Designing a helical binder for EspC

How does a small protein grip a site that is mostly greasy but studded with polar groups? The helices of EspC, an excreted virulence factor from Actinoplanes, present leucines, valines and alanines among threonines, tyrosines and charged residues. A binder must cover the nonpolar surface without stranding the polar groups.

Target sequence: MRSEPAHASEGHAIGTADGRLVADCVKLWQAGEYQLKPLAARYGAVVTEILRAEPGLSALGRDPMLGGPYGPFHAAWQALTDEAIRVLRTTSENLSATADVLILASELYAGADRDNAVAFEAERGRIEDAKNGAGPR

Starting binder, 70 residues with two contacting helices: QLELLKENAVAFGEIFPKIAAIIARHAKRKEEGEDEEEEEEEEEEQREEILELADEAVERAERDERRIFD

The structures and outcomes discussed here are all computed, not measured. Each candidate is built from the best design so far, the incumbent, and compared with it.

Binder L51 rests against target D24, K27 and L28, while A61, also on the second helix, grazes target L36 and L39. Would you expect L51->N with A61->L to loosen the hold? Result: yes, the predicted hold is far looser, and no reliable bound arrangement emerges. Lost nonpolar packing at 51, crowding at 61, or both could be responsible.

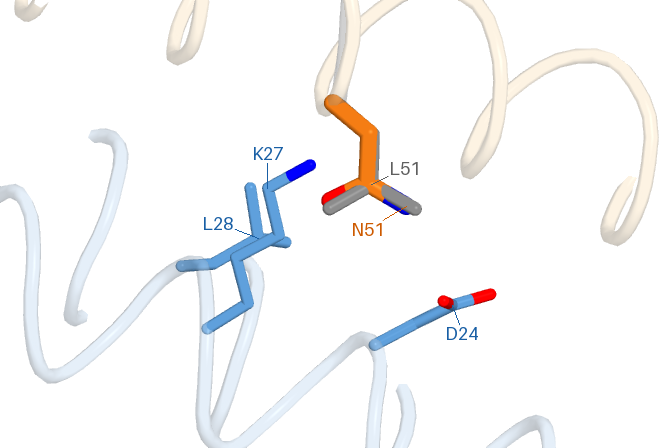
Binder edit L51->N beside target D24, K27 and L28, with the old side chain gray, the new one orange and target residues blue. The close-ups each come from a single predicted structure, whose polar contacts are dashed; only those that persist from model to model count as bonds in the text.

Is A61->M alone, at that light contact with target L36 and L39, deleterious? Result: yes, it is predicted to be. Methionine reaches target Q35 and L39, but binder E65 loses its packing on L39. The longer side chain seems to compete with a neighbor for space.

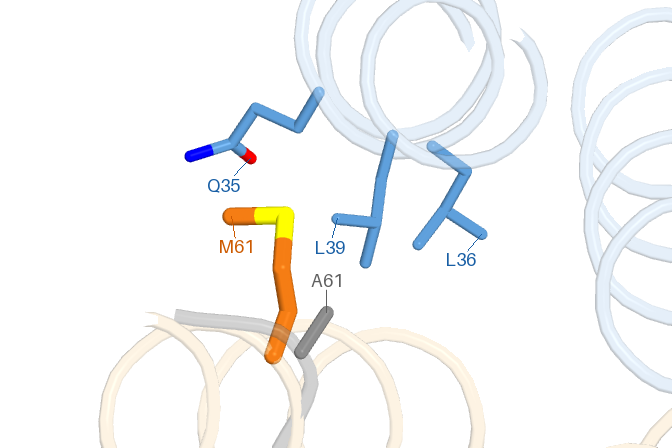
A61->M beside target Q35, L36 and L39.

Binder E43 lies against target Y109, which binder Q46 only brushes. Should E43->P with Q46->H be considered a gain-of-binding variant? Result: no, it loses binding in the model. Both new residues merely skim Y109, though binder I23 and I50 pick up contacts. Proline lacks a backbone amide hydrogen and may unsettle the helix, but its effect is not isolated.

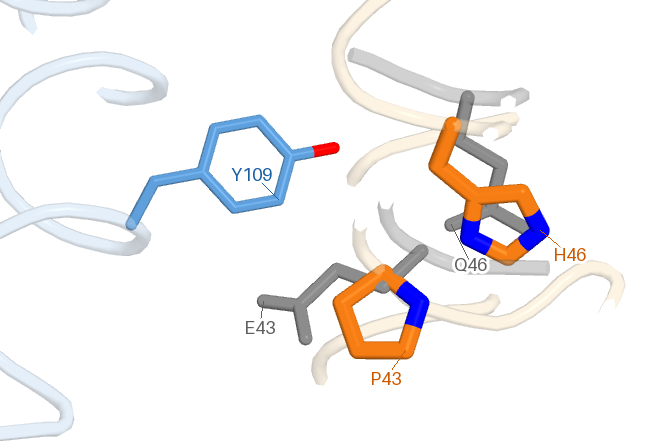
E43->P and Q46->H beside target Y109.

Binder N8, on the first helix, hydrogen-bonds to target Y43. Suppose N8->T is introduced: what happens to binding? Result: it likely improves, and this candidate becomes the incumbent. Threonine gives up that bond and packs on target T91, while binder A9 gains contact with T91 and F12 with target N94. A compact side chain bearing a methyl group may let the helix seat more snugly.

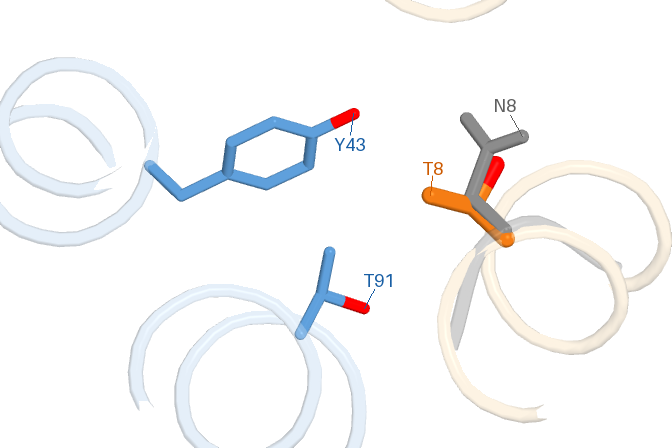
N8->T beside target Y43 and T91.

Binder A9 meets target T90 and T91, with backbone hydrogen bonds to T91 and N94. Binder A57 lightly touches target L36 and T98, and A61 target L36, L39 and L95. Would you expect A9->F, A57->I and A61->W to loosen the hold? Result: yes, greatly, by prediction. The model cannot place the binder with confidence. Three enlargements probably overfill the interface, though their shares cannot be separated.

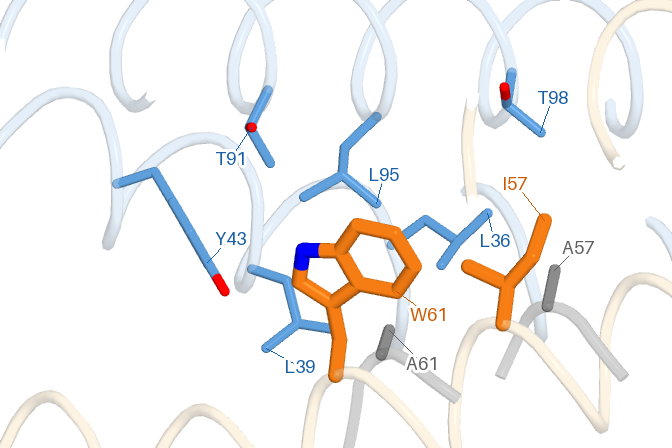
A61->W and A57->I beside target L36, L39, Y43, T91, L95 and T98.

Binder A9 again sits by target T90, T91 and N94. Binder R47 packs on target L21 and Y109 and forms a salt bridge with D24, but lies near the like-charged target R20. Is A9->V with R47->L deleterious? Result: no, it is computed to be neutral, and the incumbent stays. Valine keeps the threonine packing without the backbone bonds. Leucine keeps L21 and Y109 and adds target C25, shedding both salt bridge and repulsion. Gains and losses may cancel.

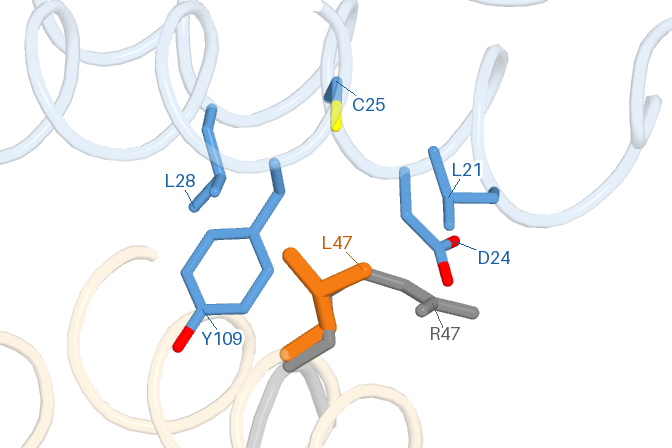
R47->L beside target L21, D24, C25, L28 and Y109.

Binder F69 covers target R42, Y43 and V46. Should F69->M count as a gain-of-binding variant? Result: no, predicted binding falls. Methionine touches the same three residues, so the contacts do not explain the loss. Perhaps a rigid, flat ring suits arginine and tyrosine better than a flexible chain does.

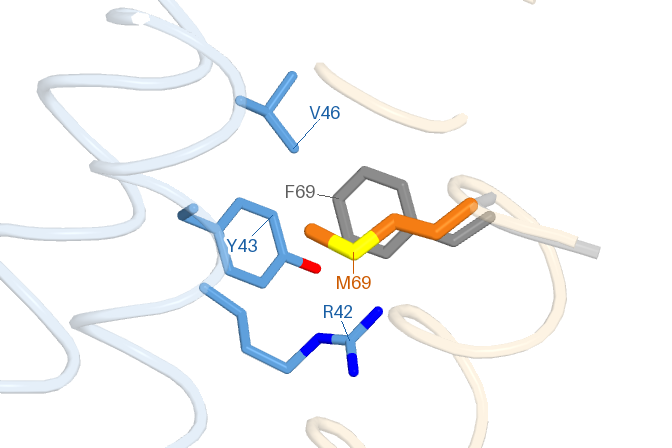
F69->M beside target R42, Y43 and V46.

Three binder residues make only glancing contact: I22 with target Y109, A57 with target L36 and T98, and D64 with target Y43. Suppose I22->V, A57->M and D64->S are introduced: what follows? Result: binding probably weakens a great deal. Positions 22 and 64 remain marginal, while methionine presses on target L36, L95 and T98. Binder T8 and A9 lose their packing on target T91, and A9 its bond to N94. Bulk at 57 may displace the first helix, though the other edits could contribute.

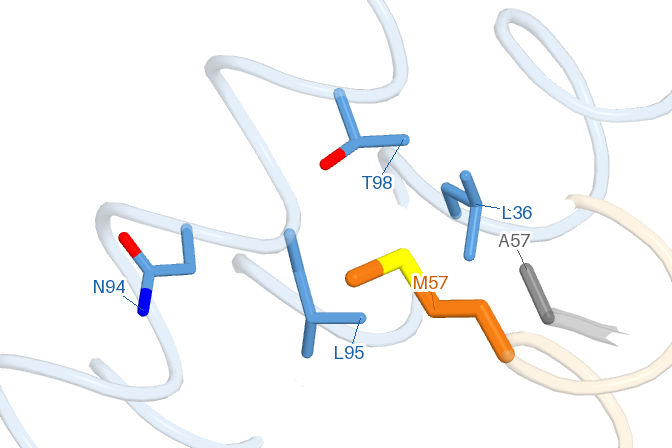
A57->M beside target L36, N94, L95 and T98.

Binder A27 has no lasting target contact, and I50 lies against target L28 and Y109. Would you expect A27->R with I50->V to loosen the hold? Result: no, the modelled hold tightens, giving a new incumbent. Arginine reaches target L108, while valine keeps L28 and releases Y109. The gain could come from wider coverage, an easier fit at 50, or both.

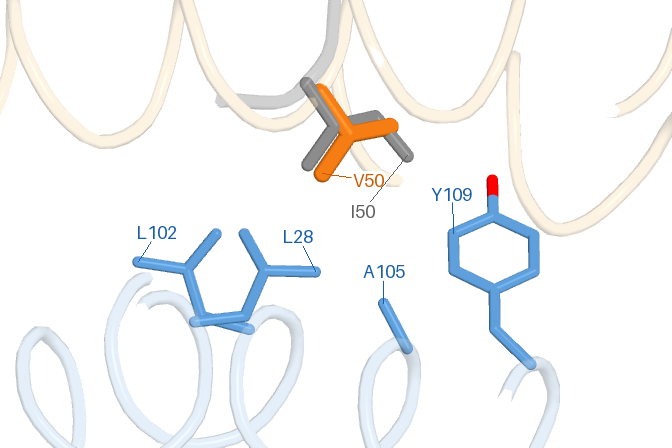
I50->V beside target L28, L102, A105 and Y109.

Binder F16 lies over target A97 and V101, whereas R25 makes no sustained contact. Is F16->A with R25->K deleterious? Result: no, the prediction is neutral, and the incumbent stays. Alanine touches target A97 and T98, and lysine stays clear. The large ring appears dispensable, perhaps because this patch also accepts a small side chain.

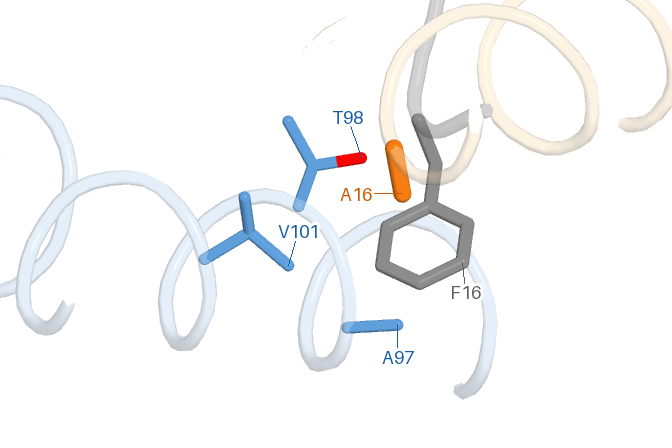
F16->A beside target A97, T98 and V101.

Binder F16 still covers target A97 and V101, H26 leans on target Y109, and E43 now has no regular partner. Should F16->A, H26->Y and E43->R be considered a gain-of-binding variant? Result: no, computed binding is about the same, and nothing is carried forward. Alanine again meets A97 and T98, tyrosine keeps Y109, and arginine finds no partner. The same patches are largely covered, which may explain the tie.

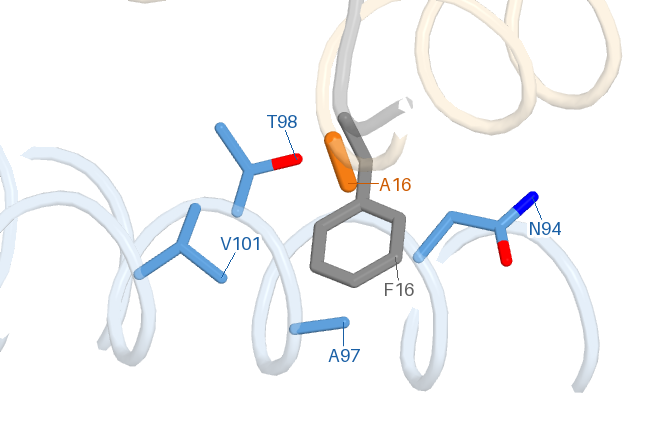
F16->A beside target N94, A97, T98 and V101.

Binder L5 touches target L88, and E43 remains unengaged. Suppose L5->I and E43->R are introduced: what happens? Result: probably little change, so the incumbent stands. Isoleucine contacts target Y43, V87 and L88 and makes a backbone hydrogen bond to T91, while arginine stays free. These added contacts bring no clear predicted benefit here.

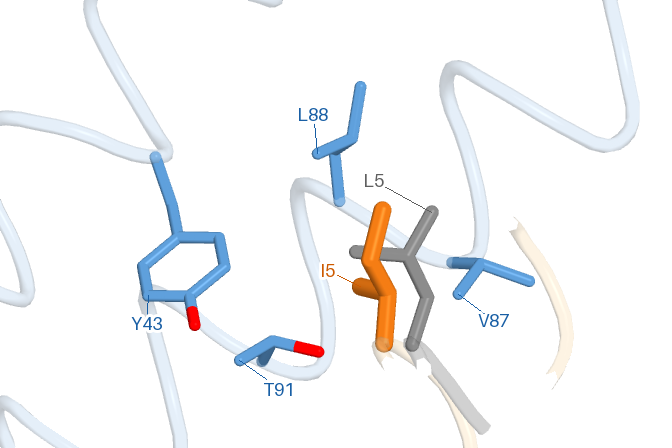
L5->I beside target Y43, V87, L88 and T91.

Binder V50 sits on target L28, and A57 just reaches target L36 and T98. Would you expect V50->I with A57->I to loosen the hold? Result: yes, the predicted loss is large. Position 50 regains target Y109, and I57 packs on target L36, L95 and T98, but binder T8 and A9 come away from target T91. Earlier incumbents accommodated I50, and the shift resembles that with M57, so crowding at 57 is the likelier cause.

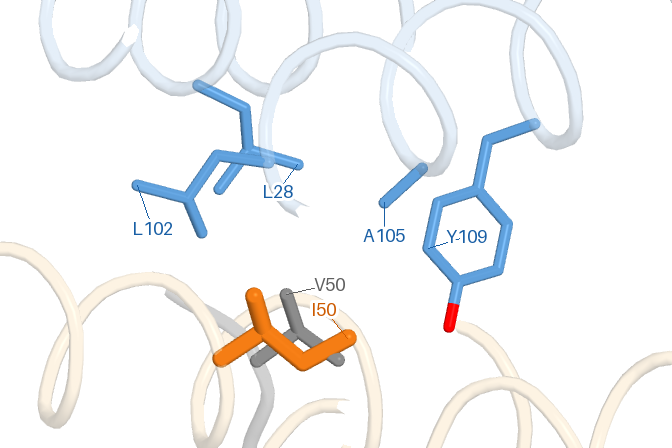
V50->I beside target L28, L102, A105 and Y109.

Binder L5 rests on target L88, and H26 on target Y109. Is L5->I with H26->Y deleterious? Result: no, it is predicted to be advantageous, and it becomes the incumbent. Isoleucine spans target Y43, V87, L88 and T91, with a backbone bond to T91. Tyrosine covers target L108 as well as Y109, and binder F12 adds target L36 and T98. Each edit has appeared in a neutral candidate, so the gain may depend on securing both ends of the first helix together.

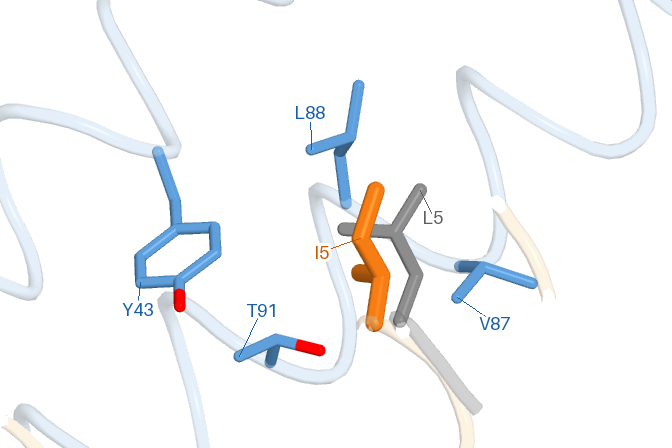
L5->I beside target Y43, V87, L88 and T91.

Binder I23 packs against target A105 and Y109, while E40 and R67 make no lasting contact. Should I23->V, E40->R and R67->E count as a gain-of-binding variant? Result: yes, it gains binding in the model and takes over as incumbent. Valine nestles among target V101, L104 and A105, and binder D64 gains target L39. The smaller side chain may fit better, although the two charge reversals, still out of contact, could act indirectly.

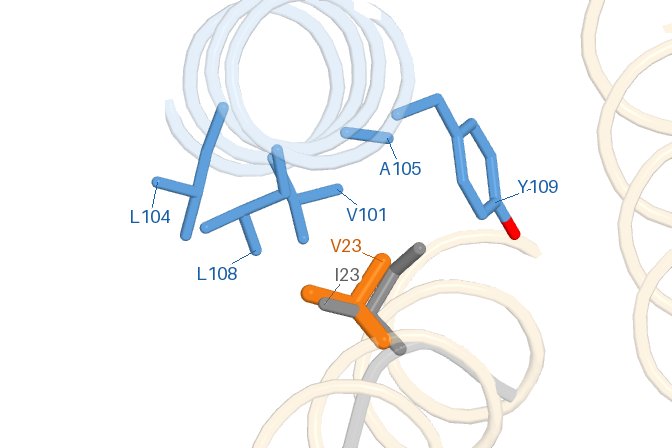
I23->V beside target V101, L104, A105, L108 and Y109.

Binder T8 packs on target T91, and A61 skims target Q35, L36 and L39. Suppose T8->H and A61->Y are introduced: what becomes of binding? Result: it probably weakens sharply. Histidine leaves T91 and only grazes target Y43, tyrosine meets L39, and binder I5 loses Y43 and its bond to T91. Either ring may be too large for its place.

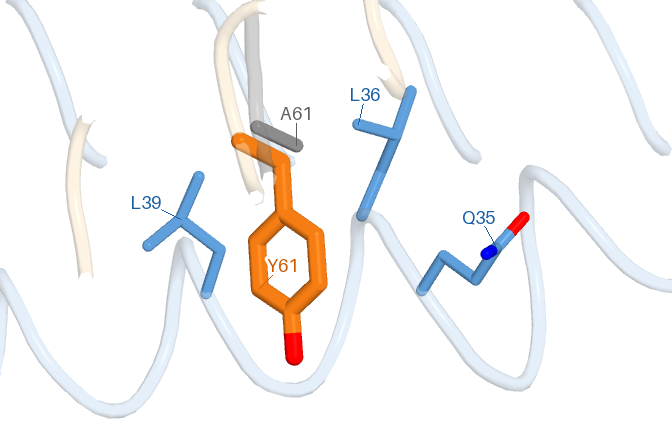
A61->Y beside target Q35, L36 and L39.

The best design therefore carries L5->I, N8->T, I23->V, H26->Y, A27->R, E40->R, I50->V and R67->E. Its modelled interface is confident, and it is predicted to bind far better than the start.

Final sequence: QLELIKETAVAFGEIFPKIAAIVARYRKRKEEGEDEEEEREEEEEQREEVLELADEAVERAERDEREIFD

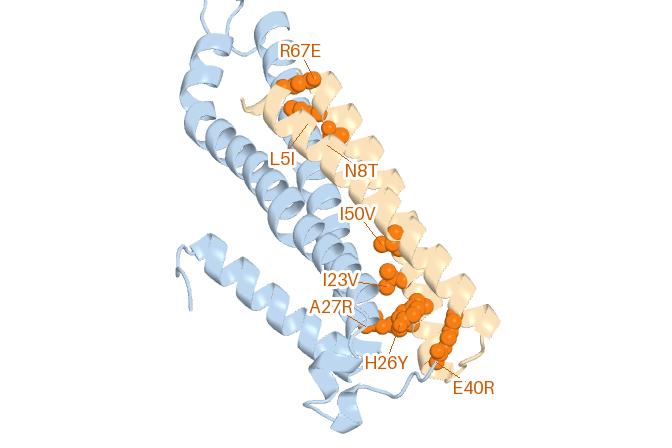
The final complex, with the target pale blue, the binder pale orange and the side chains that differ from the start as orange spheres.

What, then, does this target want? On the binder's first helix, the predictions favor compact residues around target T91: isoleucine at 5, threonine at 8, and a small side chain at 9. Binder F12 covers target L36, N94, L95 and T98, while position 16 accepts phenylalanine or alanine. Further along, the favored design has I19 and V23 against target V101, and tyrosine at 26 over target L108 and Y109.

On the second helix, it places nonpolar V50 and L51 against target L28, and an aromatic ring at 69 by target R42 and Y43. Binder K6, D55 and E65 form salt bridges with target E83, K27 and R42, respectively, though none is varied here.

Above all, the predictions favor keeping alanine at binder positions 57 and 61. Every candidate that enlarges either fares worse, although only A61->M is tried alone. A light contact need not mean spare room, and filling it can cost contacts elsewhere.